Target, an ASCH/PUA domain-containing protein from Bacillales: MSNQKHELKILPEYFQAVWDRTKTFEIRKNDRSFSVGDTLVLKEWTASEGYTGSAIVLNVTYLFDDLAFLKEGYVILGLSDYISREGLGDEN

Starting minibinder, 76 residues: DEEEEINKKIEAEIKELMKKLEKDGDLIIMFKAENLLLELAKRLANDPERMAEMAPDFKKVADLLIEIQEKEGQFD

Folding the sequences together gives this model.
Amino acid sequence: MSNQKHELKILPEYFQAVWDRTKTFEIRKNDRSFSVGDTLVLKEWTASEGYTGSAIVLNVTYLFDDLAFLKEGYVILGLSDYISREGLGDEN
Amino acid sequence: DEEEEINKKIEAEIKELMKKLEKDGDLIIMFKAENLLLELAKRLANDPERMAEMAPDFKKVADLLIEIQEKEGQFD
């Protein structure tokens, strides 16, 4: 069973939506071997400022890449409940 | 019965969100629509006719999200 750890950039609005559970998936380039059970570290990032220091850790629950549904070269990753998260609101 | 009622409610909500998306390309609307499209795809995995019917809406939302993320450099 694959159980790899992937560190991925995520834009602030997308990060917030995962944090709030509004967004339960990720769309990524299929440029590495994602597998169900792998760990994702979603690190909030912008092109202008780089990494903000905020992150969400969770697991991949499913993979979906059917070409009728998704542009070639991409994959959708289902997101579990987060294992941990660290962000601007964590410091109270 | 209960499952079919849930599927029909999801389908109806997707149709409503897709209408809103035609008028207002809001990221939150895109997230909600794709969440429901993914949920429905999982529920209908053994119904290829209904899967094929939802594919264009799914791909439309996914393509919009990909375009935004590529423009902002998220993929590299």

The binder meets the target mainly through its second and third helices and its C-terminal tail. The target offers a hydrophobic strand surface (Phe25, Ile27, Tyr62, Phe64, Tyr74, Ile76), flanked by a helix carrying Tyr14 and a loop carrying Phe69. All structures here are predictions, and every binding outcome is computed from them rather than measured. Each round mutates the incumbent, the best binder so far, and is compared with it.

## Round 1: L38F/F58T/K59A

With L38F/F58T/K59A, the binder is predicted to bind about as before. Phe38 trades the target's Tyr62 for Phe64 and Leu70, while the smaller Thr58 gives up target Phe64 and Ile76. Ala59 still touches target Phe69. The ring gained at one position may offset the ring lost at another. The starting design remains the incumbent.

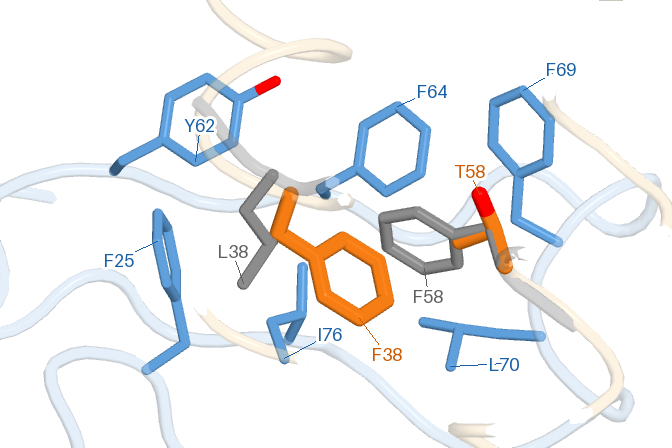
L38F and F58T near target Phe25, Phe64, Phe69 and Ile76, with old side chains gray, new ones orange and target residues blue. Throughout, dashed lines are the polar contacts of just the one model drawn; only those that persist from model to model count as bonds in the text.

## Round 2: L65K/Q69V/F75I

The computed effect of L65K/Q69V/F75I is a large loss of binding. Leu65 lay against the target's Phe25 and Ile27. Lys65 forms a salt bridge with target Glu26, but leaves Phe25 and brings its charge near target Lys23. Val69 loses target Tyr14, and Ile75 only grazes target Lys29 and Tyr74. A charge on this hydrophobic surface is a plausible cost, though the mutations cannot be separated. None is kept.

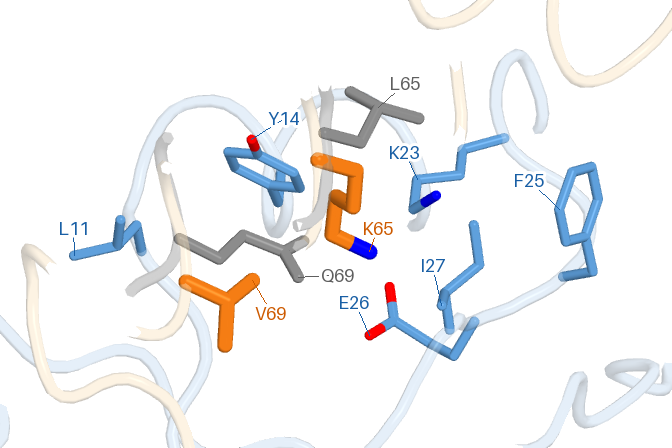
L65K and Q69V beside target Tyr14, Lys23, Phe25, Glu26 and Ile27.

## Round 3: K42W/M51I/K59V

The modeled complex suggests that K42W/M51I/K59V leaves binding essentially unchanged. Trp42 rests on the target's Tyr62 as lysine did, and Ile51 and Val59 both keep target Phe69. More hydrophobic side chains find no new partners here, and the incumbent stays.

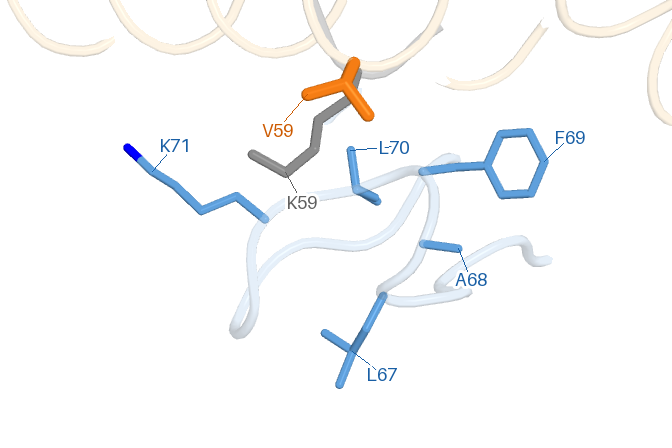
K59V beside the target loop from Leu67 to Lys71.

## Round 4: A45E

A45E is expected to bind much as the incumbent does. Position 45 lies in a binder loop, where neither alanine nor glutamate makes lasting contact with the target. The added charge has no evident partner and is not carried forward.

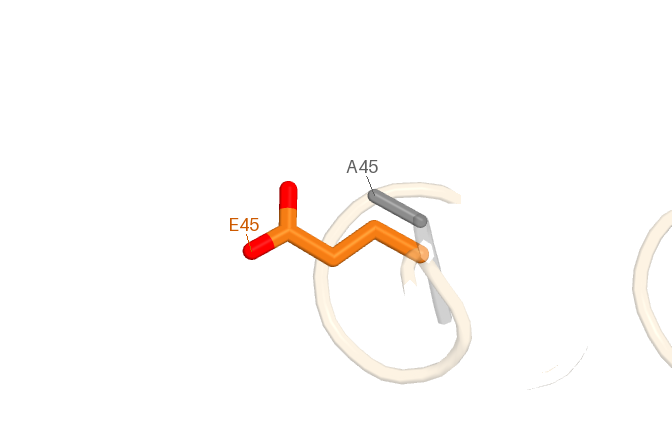
A45E, with no target residue close enough to draw.

## Round 5: Q74D

Predicted engagement with Q74D is comparable to the incumbent's. Gln74, in the binder's tail, touches the target's Ile10 and Leu11 and hydrogen-bonds to the Leu11 backbone. The shorter aspartate retains only the Leu11 packing. A new hydrogen bond from binder Gln69 to the backbone of target Ile27 may compensate. Gln74 stays.

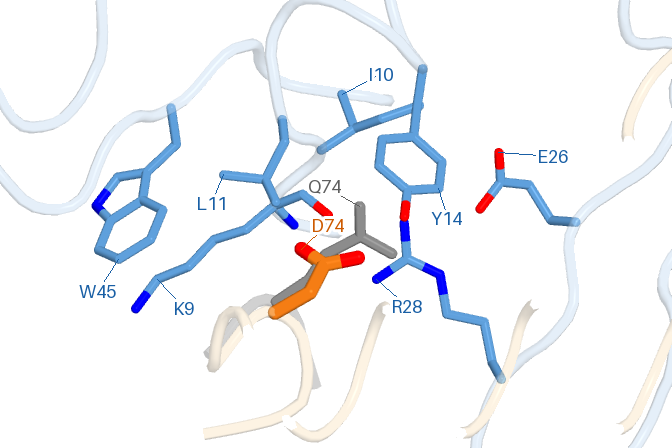
Q74D near target Ile10, Leu11 and Tyr14.

## Round 6: L38G/L44I/F75I

In the model, L38G/L44I/F75I tightens binding. Leu38 covered the target's Phe25, Tyr62 and Ile76, whereas glycine scarcely reaches this surface. Ile44 engages target Phe64 and Phe69, where leucine had no stable contact, and Ile75 keeps target Lys29 while releasing Tyr74. Elsewhere, binder Met30 meets target Tyr14 and binder Glu34 forms a salt bridge with target Lys23.

Removing a side chain may let the second helix settle differently against the strands, although no single mutation can be credited. This triple mutant becomes the incumbent.

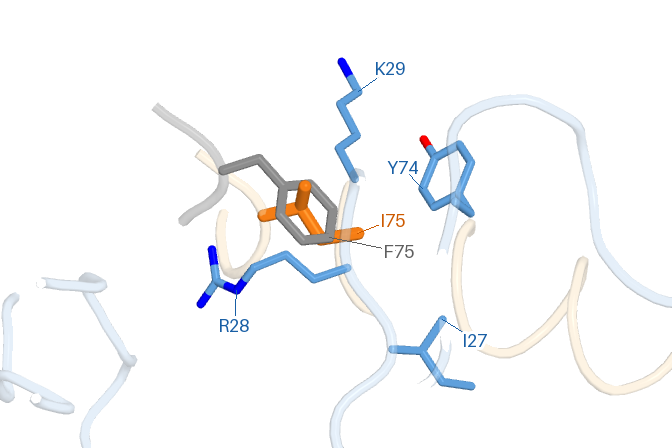
F75I near target Ile27, Lys29 and Tyr74.

## Round 7: E70S

With E70S, predicted binding holds steady. Glu70, on the binder's third helix, hydrogen-bonds to the target's Tyr74, and serine loses that contact. The bond seems to contribute little, perhaps because water can satisfy both partners equally well. The incumbent keeps Glu70.

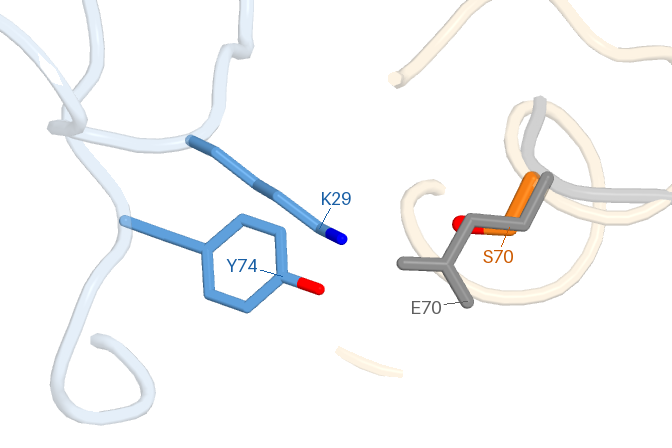
E70S near target Lys29 and Tyr74.

## Round 8: K71E

K71E improves computed binding. Neither lysine nor glutamate at binder position 71 has a lasting target contact, so direct interactions do not explain the gain. Nearby, binder Glu70 now leans on target Tyr74, binder Ile75 reaches target Ile27, and binder Asp76 makes a backbone hydrogen bond with target Lys29. The charge reversal may help seat the end of the helix and the tail. K71E joins the incumbent.

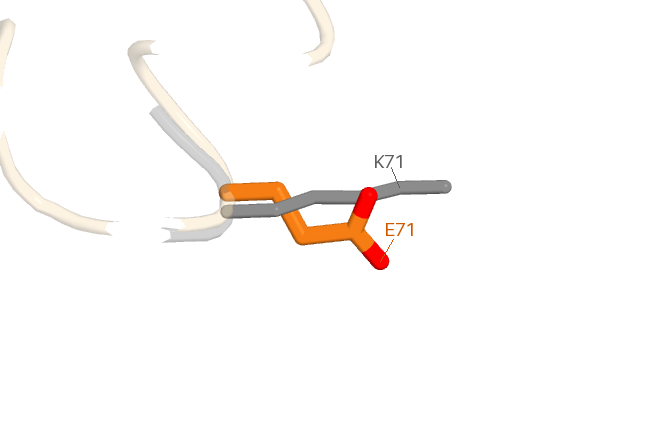
K71E, with no target residue within drawing range.

## Round 9: Q69L

The prediction for Q69L is weaker binding. Leucine preserves the glutamine's contact with the target's Tyr14 and adds Ile27, while binder Gln74 shifts its packing from target Leu11 to Ile10. Extra hydrophobic contact is therefore not enough. Glutamine's long, polar side chain may better suit a spot beside a tyrosine and exposed strand backbone. The mutation is dropped.

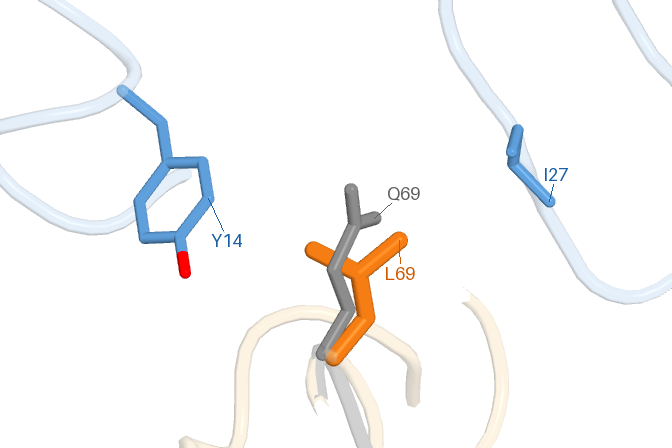
Q69L beside target Tyr14 and Ile27.

## Round 10: L27V/L65W/I66Y

Carrying L27V/L65W/I66Y, the binder is expected to bind less readily. Val27 keeps the target's Glu13 and Tyr14, and Trp65 keeps target Ile27. Tyr66 leaves Ile27 and hydrogen-bonds to the backbone of target Lys71. Meanwhile, binder Glu34, Phe58 and Gln69 lose target Phe25, Ile76 and Tyr14, respectively. The bulky aromatics may disturb the fit around them. The incumbent stands.

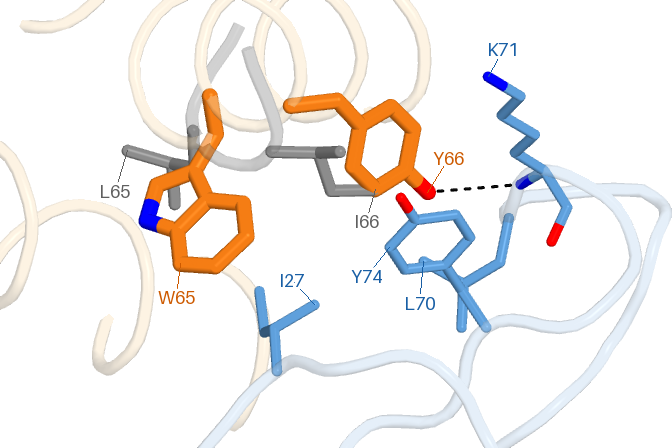
L65W and I66Y near target Ile27, Lys71 and Tyr74.

## Round 11: I28K

I28K has no clear effect on predicted engagement. The position belongs to the binder's second helix, but neither isoleucine nor lysine holds a contact with the target, which probably explains the tolerance. Ile28 is retained.

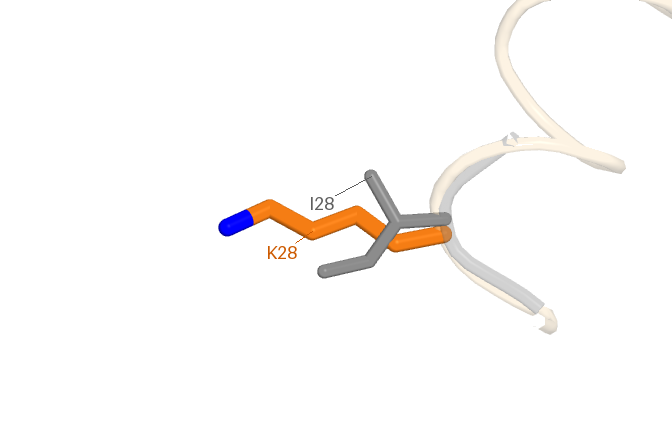
I28K, with no target residue near enough to show.

## Round 12: A41E/K59W/E70R

Modeling indicates that A41E/K59W/E70R loosens binding sharply. Ala41 sat against the target's Phe64 with a backbone hydrogen bond to Tyr62. Glu41 still engages both, but puts a larger, charged group among their rings. Trp59 moves from target Phe69 to target Lys71, Arg70 loses the hydrogen bond to target Tyr74, and binder Ile44 loses Phe64 and Phe69.

Round 7 showed that the Tyr74 bond can be spared, so crowding around the target's Phe69 loop is a likelier cause. All three mutations are discarded.

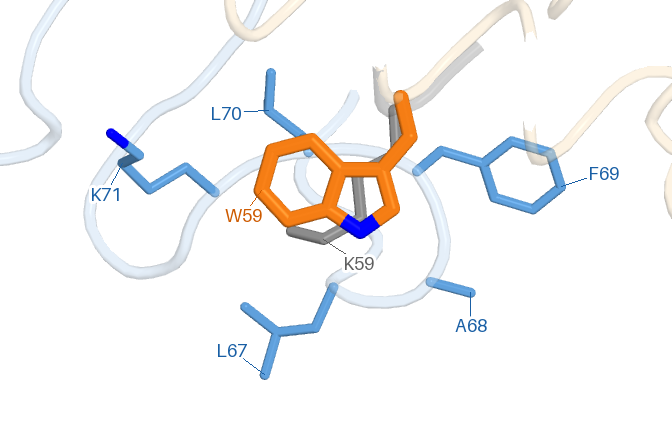
K59W beside the target loop containing Phe69 and Lys71.

## Round 13: F31M/E34F/A41Q

F31M/E34F/A41Q lowers predicted binding. Met31 retains the phenylalanine's partners, target Tyr14, Ala17 and Lys23. Phe34 adds target Ile76 but cannot form the salt bridge with Lys23. Gln41 reaches target Phe69 and forfeits the backbone hydrogen bond to Tyr62, while binder Ile44 loses target Phe64. The new packing apparently fails to repay these losses, and the incumbent is unchanged.

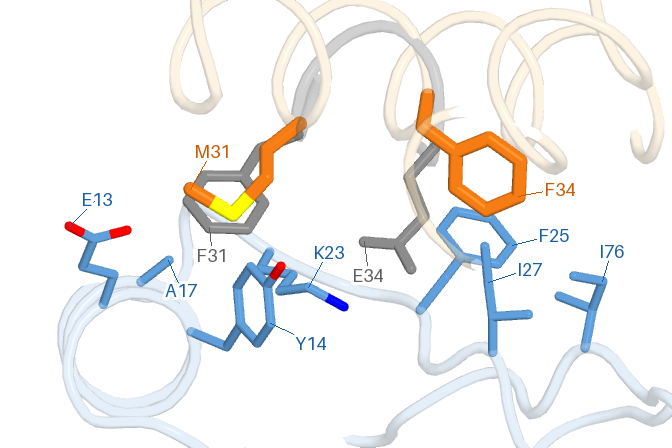
F31M and E34F near target Tyr14, Lys23, Phe25 and Ile27.

## Round 14: E16K/M54H/D57T

The computed effect of E16K/M54H/D57T is stronger binding. Position 16, on the binder's first helix, and position 57, on its third, have no persistent target contact before or after. His54 only brushes the target's Phe69, as methionine did. Binder Met51 regains Phe69, while binder Ile44 loses target Phe64.

These small shifts do not account for the gain, which could reflect the binder's reduced negative charge or its internal packing. All three mutations enter the incumbent.

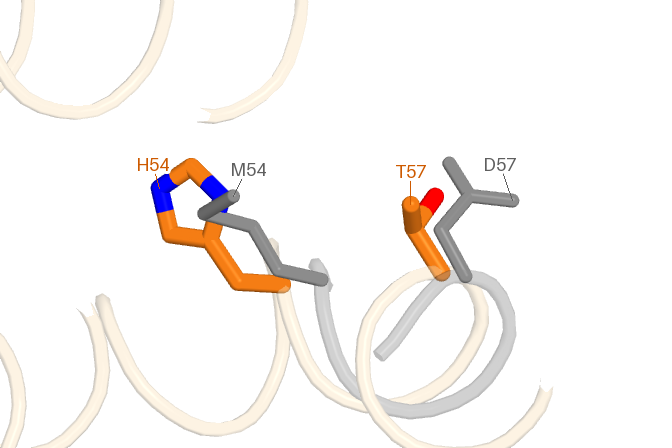
M54H and D57T, with no target residue close enough to draw.

## Round 15: K42Q/I44V/E72R

The model points to looser binding with K42Q/I44V/E72R. Gln42 keeps the target's Phe25 and Tyr62, and Val44 keeps target Phe69. Arg72, however, loses the glutamate's hydrogen bond to target Tyr14 and makes only glancing contact. Binder Phe58 also lets go of target Phe64. A carboxylate is a good acceptor for a tyrosine hydroxyl, so its removal may contribute. The set is not adopted.

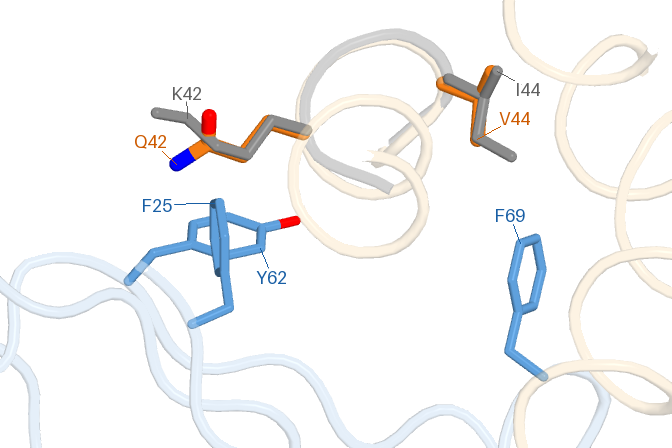
K42Q and I44V near target Phe25, Tyr62 and Phe69.

## Round 16: A55S/Q69N/E72Q

With A55S/Q69N/E72Q, the binder is predicted to hold the target less well. Ser55 adds the target's Ala68 to its Phe69 contact. Asn69 gains a hydrogen bond to target Tyr14 as Gln72 loses one, and binder Ile75 comes away from target Ile27 and Lys29. Even these conservative changes may unsettle the end of the third helix and the tail. The incumbent remains.

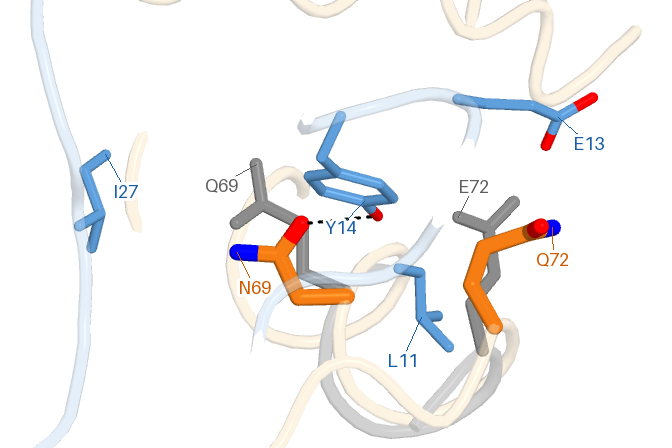
Q69N and E72Q near target Leu11, Tyr14 and Ile27.

## Round 17: L27P/E34M/Q74L

L27P/E34M/Q74L greatly reduces computed engagement. Pro27 has little of the leucine's contact with the target's Glu13, and proline, lacking a backbone NH, may distort the second helix. Met34 keeps target Phe25 and Ile27 but loses the Lys23 salt bridge. Leu74 preserves the glutamine's packing without its hydrogen bond to the backbone of target Leu11. Any of these could contribute, and none is kept.

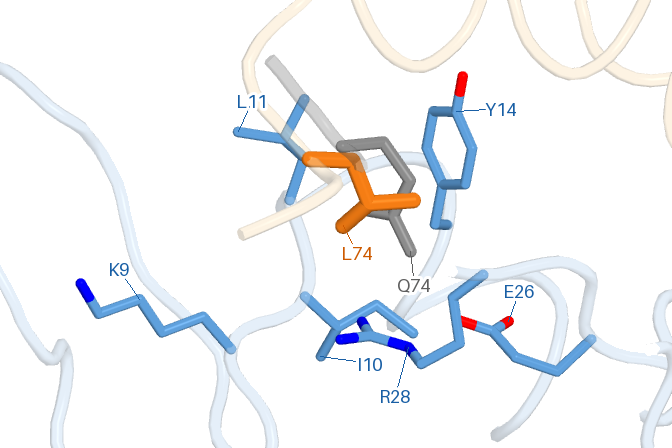
Q74L near target Ile10, Leu11 and Tyr14.

## Round 18: A55R

The modeled complex suggests that A55R binds about as well as the incumbent. Arginine keeps the alanine's contact with the target's Phe69, adds Ala68 and hydrogen-bonds to the Ala68 backbone. The cost of ordering a long, flexible side chain may cancel the benefit. Ala55 stays.

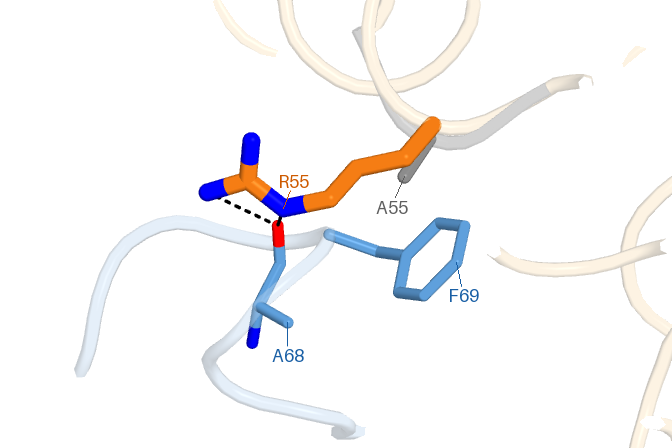
A55R beside target Ala68 and Phe69.

## What the predictions favor

The best design is the incumbent from round 14, carrying E16K/L38G/L44I/M54H/D57T/K71E/F75I. It is predicted to bind far better than the starting design, with a confidently modeled interface.

Final sequence: DEEEEINKKIEAEIKKLMKKLEKDGDLIIMFKAENLLGELAKRIANDPERMAEHAPTFKKVADLLIEIQEEEGQID

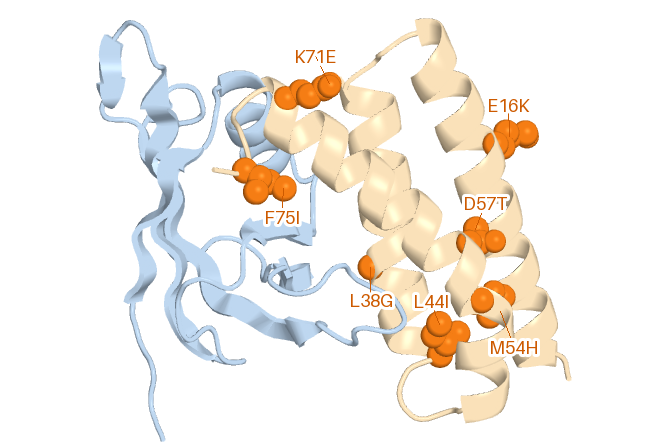
The final complex, with the target pale blue, the binder pale orange and side chains that differ from the start as orange spheres.

The predictions favor a hydrophobic center of moderate bulk. Binder Phe58 covers the target's Phe64, Phe69 and Ile76, binder Ile44 and Met51 adjoin Phe69, and binder Leu65, Ile66 and Ile75 gather around target Ile27. Binder Met30 and Phe31 meet target Tyr14. Along the second helix, the favored arrangement has the small residues Gly38 and Ala41 facing the target's strands.

Around this center, the models favor keeping particular polar residues. The clearest case is binder Gln69 at target Tyr14, where leucine alone weakens predicted binding. Binder Glu34 paired with target Lys23 and binder Glu72 bonded to target Tyr14 also look worth preserving, though both were changed only alongside other mutations. Binder Asn35, never varied, hydrogen-bonds to target Thr22 and Thr24. Away from direct contact, the predictions favor Glu71 and the Lys16/His54/Thr57 combination, while binder positions 28, 45, 55, 70 and 74 each tolerate a single substitution.

On the evidence of combined mutations, the predictions disfavor a charge at binder position 65, large aromatics at 59, 65 or 66, longer side chains at 41 and proline at 27. They also give little reason to trade a polar partner of this target for extra hydrophobic contact.